Reshaping a small binder for a HicB antitoxin

We start with a 92-residue minibinder that lays a short strand against its target, with two helices and nearby loops adding side-chain contacts. The target is a HicB family antitoxin from a type II toxin-antitoxin system in Pseudomonadota.

The target: MSRRFQVRSRDDNGRWLHEVFDATTGEAVFEPHPELSRCFDAAAMLESGLAVGEALELLAARPVSRKCGC

The starting design: PPKYPKGEFTWEAPLEASLEAMKKDPSVRSISDIRRVIAEVFDIMVDEIFDSEEQRKRARAARKEFVRMALEQLLQAPEFREFLKELERRNQ

Folding the sequences together gives this model.
């Protein structure tokens, strides 16, 4: 798979940290993030051509889990 | 030199290794088999990127989560979707 924006993970003293990076430069796009799924979503947004600021908002957003109690 | 950077891994590498391994393995016929291949790739990768058994044991505690996330990412890849269609044809 030849995607430009990818995710890498490392074990940081017993915790997994994840990074969205630009594979053409090897440089991280955002600061390391503890939630892997958000990093994949942000990388996909960048790959689709969305602005860096929009992908950053996804990384900062809290997950919202809502279920109707009806 | 190892195939993975020391202490870290880029997700594309084990995803590609998993797809290649399951394509070459004729015993892969089900989702359960696909998960097994992904777990085997993870175990090999962990042995390559960590130098100490303590680090490897901590990494192996994440095996199930790794398999779950890897499968989610593979399902988005056209190459994997084509493999699933071939797998269905093999099982008929």

The binder's Phe9 and Trp11 form backbone hydrogen bonds with the target's Ser9 and Val7. Its first helix meets the target's N-terminus, while its third runs past target Asp11, Trp16, Leu36 and Phe40.

Every structure and outcome here is computed, not measured. Swaps are always in the binder, and each mutant is built on and compared with the best design so far, the incumbent.

We begin with Phe9Leu, Thr10Val and Arg58Pro, and the predicted outcome is a loss of binding. On the strand, Leu9 keeps the backbone bond but leaves target Trp16, and Val10 still rests on target Phe21. Proline gives up the salt bridge to target Asp11 and may also strain the third helix.

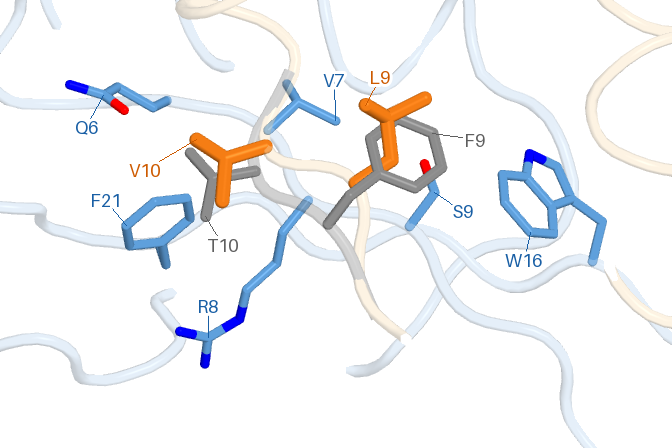
Phe9Leu and Thr10Val beside target Ser9, Trp16 and Phe21, with old side chains gray, new ones orange and target residues blue. Dashes in these pictures mark polar contacts in a single prediction; the text goes by what most predictions agree on, which may be fewer bonds.

Take just Phe9Leu and Arg58Pro, and the computed verdict is destabilizing for binding. Leu9 now reaches target Trp16, but the salt bridge is again missing. Both swaps appear in both mutants, so we cannot yet separate them.

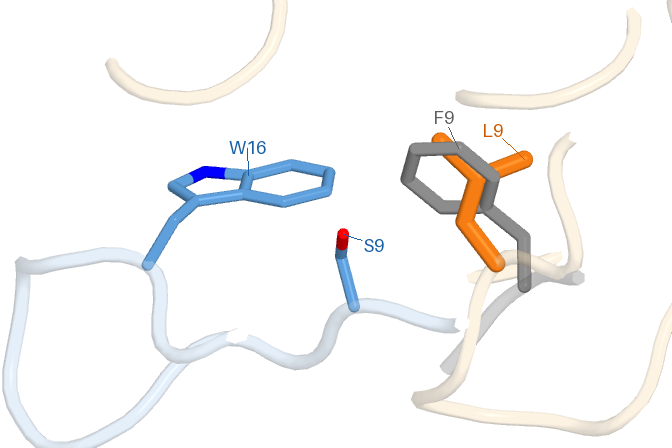
Phe9Leu with target Ser9 and Trp16.

If Phe9Leu, Thr10Val and Met69Leu are introduced, binding is expected to improve. Leu69, in the third helix, keeps methionine's contacts with target Leu36 and Ser37, though not Phe40, and binder Phe66 gains target Trp16. No swap earns the credit alone, but proline now looks the likelier culprit earlier. This becomes the incumbent, with all three swaps carried forward.

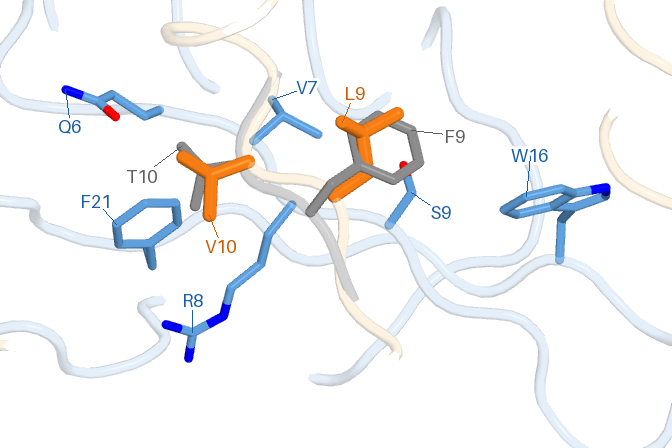
Phe9Leu and Thr10Val with target Val7, Ser9, Trp16 and Phe21.

The predicted outcome of Leu9Phe with Glu16Asp is a large loss. The strand's bond to target Ser9 holds, and Asp16, in the first helix, trades packing on target Met1 for a hydrogen bond to its backbone. Meanwhile binder Leu15 leaves Met1 and Phe66 leaves target Trp16 and Leu36, suggesting looser hydrophobic packing.

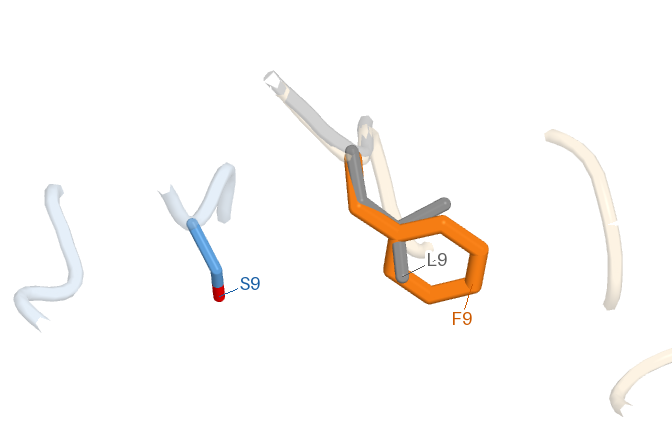
Leu9Phe with target Ser9.

For Trp11Phe with Glu12Gln, the modelled verdict is destabilizing. Phenylalanine still sits against target Val7, Leu36 and Phe40, but lacks the ring NH to hydrogen bond with target Ser9. Neutral Gln12 forfeits the incumbent's salt bridge to target Arg3.

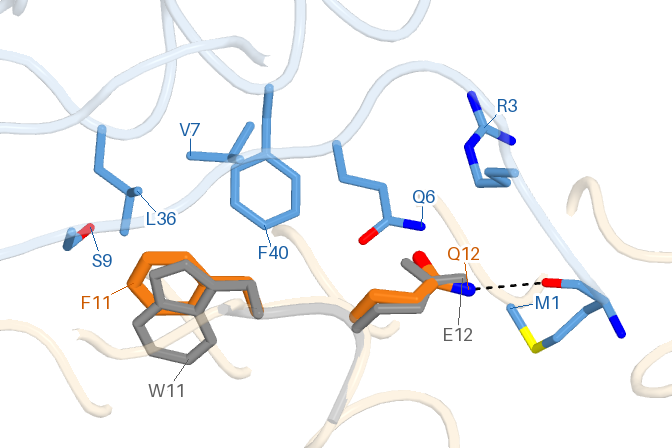
Trp11Phe and Glu12Gln with target Arg3, Gln6, Val7, Ser9, Leu36 and Phe40.

Introduce Trp11Phe alone, and we again expect impairment. The side-chain bond to target Ser9 disappears, and binder Phe66 loses target Trp16 and Leu36. Tryptophan seems to supply both the bulk and the hydrogen bond donor this site suits.

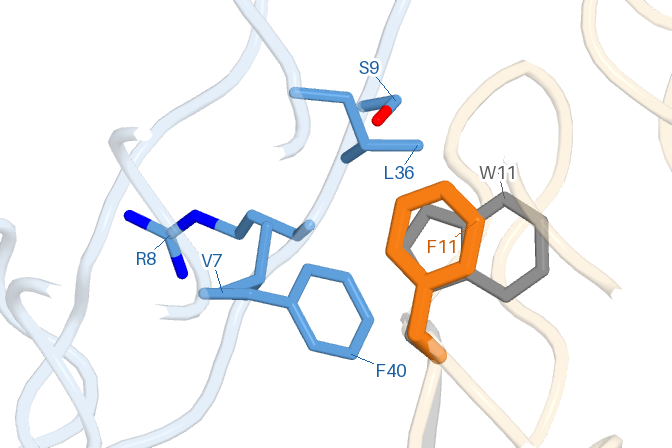
Trp11Phe with target Val7, Ser9, Leu36 and Phe40.

Leu9Phe, Glu16Asp and Phe66Tyr together give a large predicted loss. Phe66 had been lying against target Trp16, His18 and Leu36, but the mutant cannot be placed reliably, so we have no new contacts to read. The other two swaps already fared badly without tyrosine.

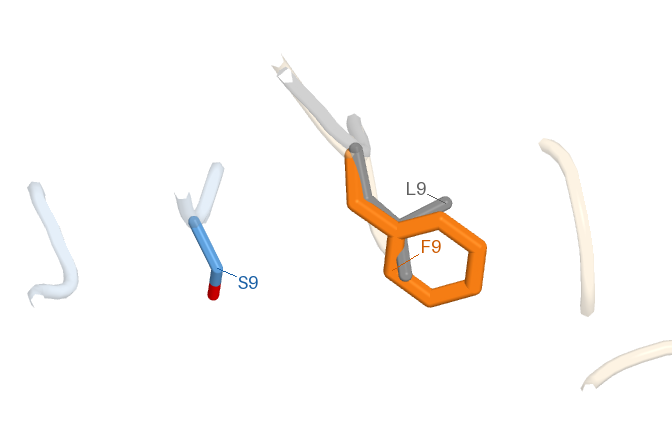
Leu9Phe with target Ser9.

The computed verdict on Arg58Gln with Leu69Ala is destabilizing. Glutamine finds a hydrogen bond to the backbone of target Gly14 but cannot replace the charge pairing with Asp11. Little Ala69 touches target Phe40 while abandoning Leu36 and Ser37. Either could be costly.

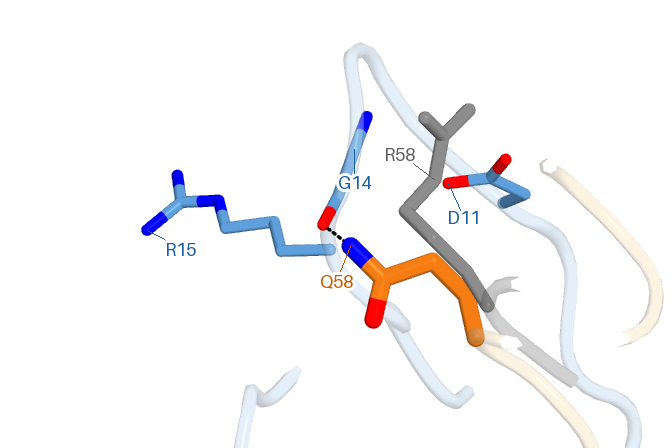
Arg58Gln with target Asp11, Gly14 and Arg15.

With Leu9Phe and Glu12Asp, binding is expected to weaken. Phe9 keeps the strand pairing, and Asp12 keeps the salt bridge to target Arg3. The shorter acid no longer reaches target Met1, however, and binder Gln73 loses its hydrogen bond to Arg3. Keeping the charge does not suffice in this mutant.

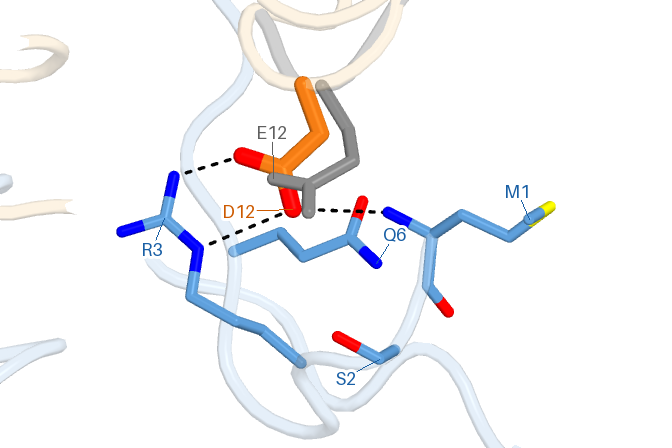
Glu12Asp with target Met1, Arg3 and Gln6.

The outcome of Leu9Tyr is a predicted loss. The backbone bond to target Ser9 survives, but binder Phe66 comes away from target Leu36. Perhaps an aromatic ring here disturbs neighboring packing, which would fit the returns to phenylalanine too.

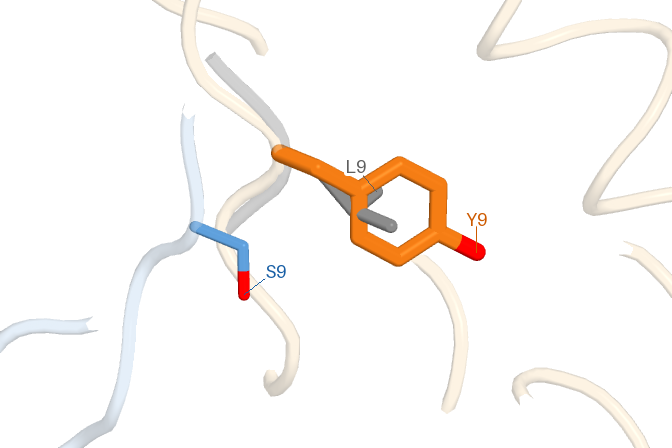
Leu9Tyr with target Ser9.

Now Glu12His, Arg58Ile and Ala59Val, which are modelled as destabilizing. His12 retains target Met1 and Gln6, and Val59, like alanine, contacts target Trp16. But the salt bridges to target Arg3 and Asp11 both vanish, a plausible cause.

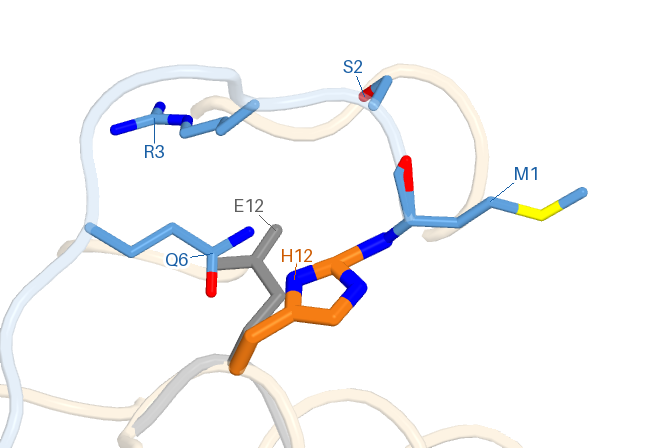
Glu12His with target Met1, Arg3 and Gln6.

If we introduce Glu12Arg and Leu15Val, the prediction is severe impairment. Arg12 hydrogen bonds to the backbone of target Met1, but puts a positive charge beside target Arg3, where there had been attraction. The shorter Val15 also loses hold of Met1.

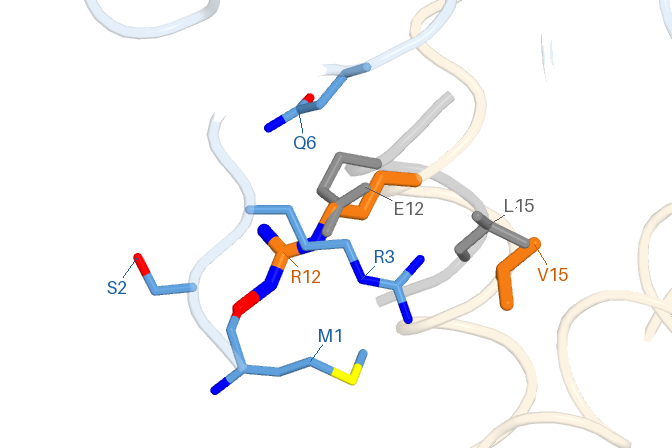
Glu12Arg and Leu15Val with target Met1, Arg3 and Gln6.

Gln55Asp with Ala77Val brings a large computed loss. In the third helix, neutral Gln55 had rested against target Asp11, and aspartate there probably repels it. Val77, in a loop, keeps alanine's contact with target Met1, while binder Phe66 and Gln73 shed contacts elsewhere.

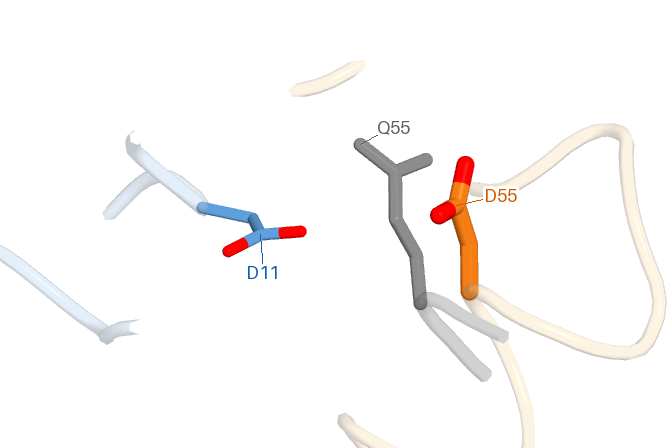
Gln55Asp with target Asp11.

For Gln55Arg with Glu79Asp, the predicted verdict is strongly destabilizing. You might expect arginine to pair with target Asp11, but it finds no lasting partner. Asp79, in the fourth helix, only grazes target Met1, losing glutamate's hydrogen bond to its backbone. Binder Glu12 also loses its salt bridge.

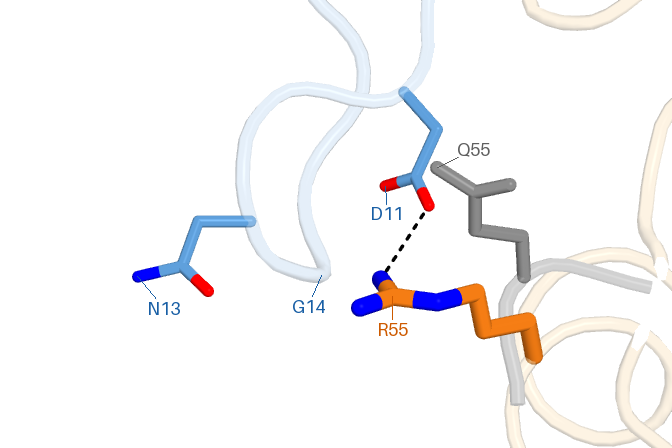
Gln55Arg with target Asp11, Asn13 and Gly14.

Introduce Arg58Met by itself, and binding is expected to fall sharply. Methionine lies against target Arg15 and Trp16 but has no charge to offer Asp11, and binder Phe66 loses packing. This is our cleanest evidence that the salt bridge matters, and it fits the proline, glutamine and isoleucine mutants.

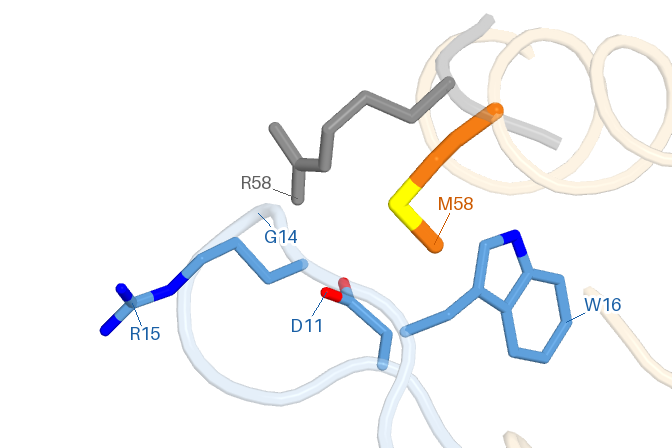
Arg58Met with target Asp11, Gly14, Arg15 and Trp16.

The outcome of Glu16Asn is a predicted gain. Asparagine keeps the packing on target Met1 and adds a hydrogen bond to its backbone, while binder Glu79 loses its own. Asp16 made such a bond too, in a mutant that fared badly, so the benefit may lie in combining it with packing and a neutral amide. Asn16 joins the incumbent.

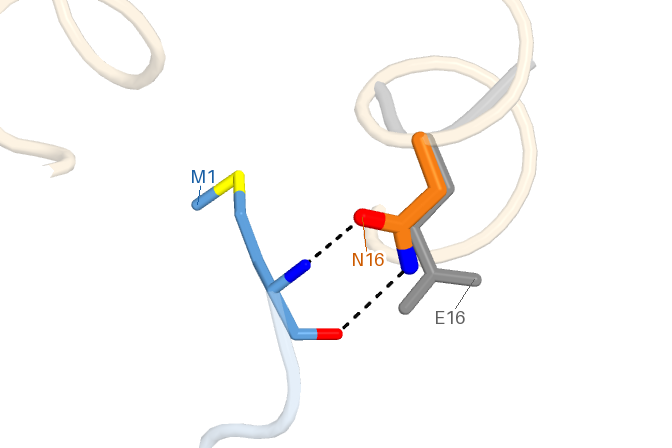
Glu16Asn with target Met1.

The modelled verdict on Trp11Arg with Ala62Glu is strongly destabilizing. Arg11 preserves tryptophan's contacts, and Glu62, in the third helix, reaches target Trp16, which alanine only brushed. Yet a charge now sits against hydrophobic target Val7, Leu36 and Phe40, probably at a cost, and binder Glu12 loses its salt bridge.

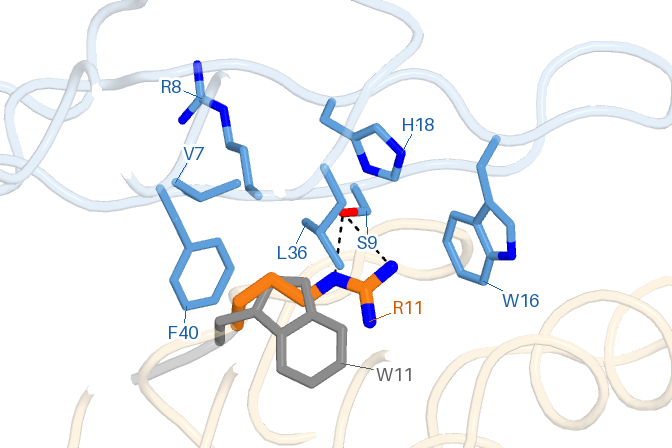
Trp11Arg with target Val7, Ser9, Leu36 and Phe40.

If Ala13Asp and Ala62Arg are introduced, we expect improvement. Position 13, in the first helix, has no stable target contact before or after. Arg62 lies against target Trp16, and arginine often pairs well with aromatic rings. That is a plausible explanation, though neither swap is tested alone. Both pass into the new incumbent.

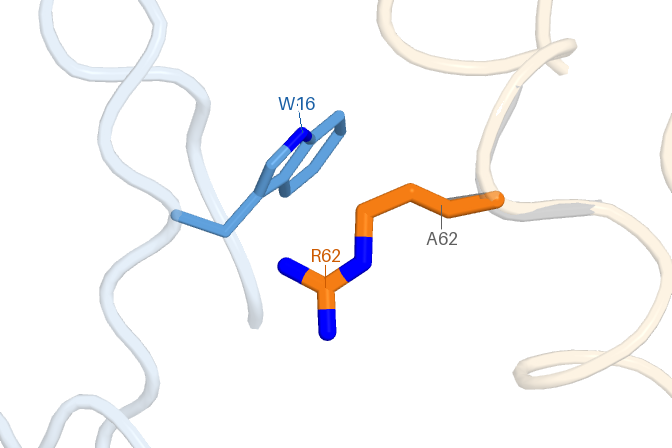
Ala62Arg with target Trp16.

Val10Tyr, Phe66Met and Glu79Trp give a large predicted loss. Tyr10 adds target Arg8 to its contact with Phe21, and Trp79 hydrogen bonds to the backbone of target Met1. But Met66 keeps only target Trp16, dropping His18 and Leu36, and binder Leu15 and Asn16 both lose interactions with Met1. The new contacts apparently cannot compensate.

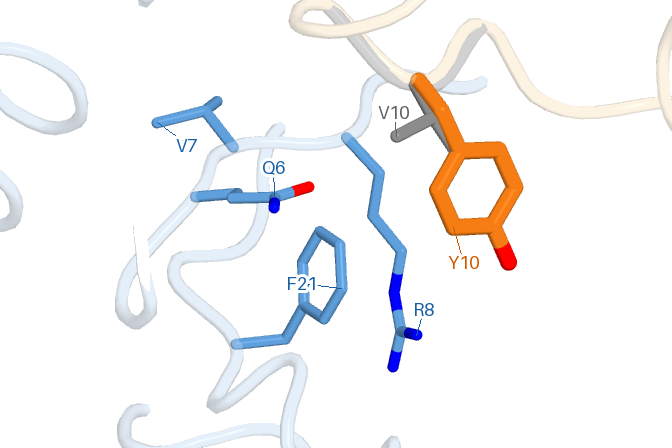
Val10Tyr with target Gln6, Val7, Arg8 and Phe21.

That leaves the incumbent carrying Phe9Leu, Thr10Val, Ala13Asp, Glu16Asn, Ala62Arg and Met69Leu as our best design. Its interface is confidently modelled, and it is predicted to bind far better than the start.

Its sequence: PPKYPKGELVWEDPLNASLEAMKKDPSVRSISDIRRVIAEVFDIMVDEIFDSEEQRKRARARRKEFVRLALEQLLQAPEFREFLKELERRNQ

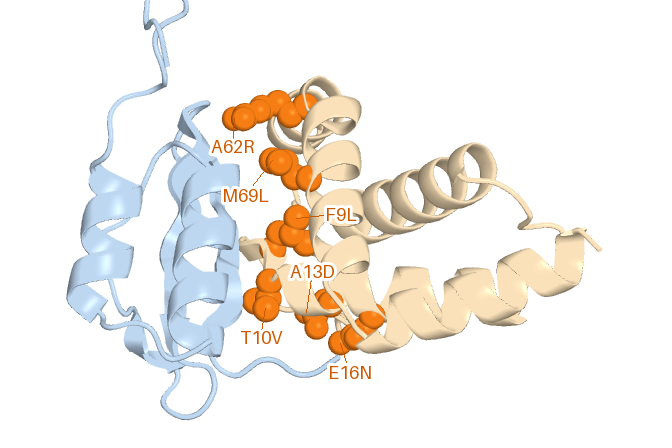
The whole final complex, with the target pale blue, the binder pale orange and side chains that differ from the start as orange spheres.

So what does this target want? The predictions favor a strand paired with its Val7 and Ser9, with leucine rather than an aromatic at binder position 9. They favor tryptophan at 11, covering target Leu36 and Phe40 while hydrogen bonding to Ser9. On either side, they favor binder Arg58 facing target Asp11 and binder Glu12 facing target Arg3, and a neutral Asn16 beside target Met1.

With less certainty, because these positions changed only in company, they favor Val10, Leu15, Phe66 and Leu69 for hydrophobic packing, and Arg62 against target Trp16. They argue against breaking either salt bridge, bringing like charges near target Arg3 or Asp11, putting a charge in place of Trp11, or loosening the packing around binder Phe66.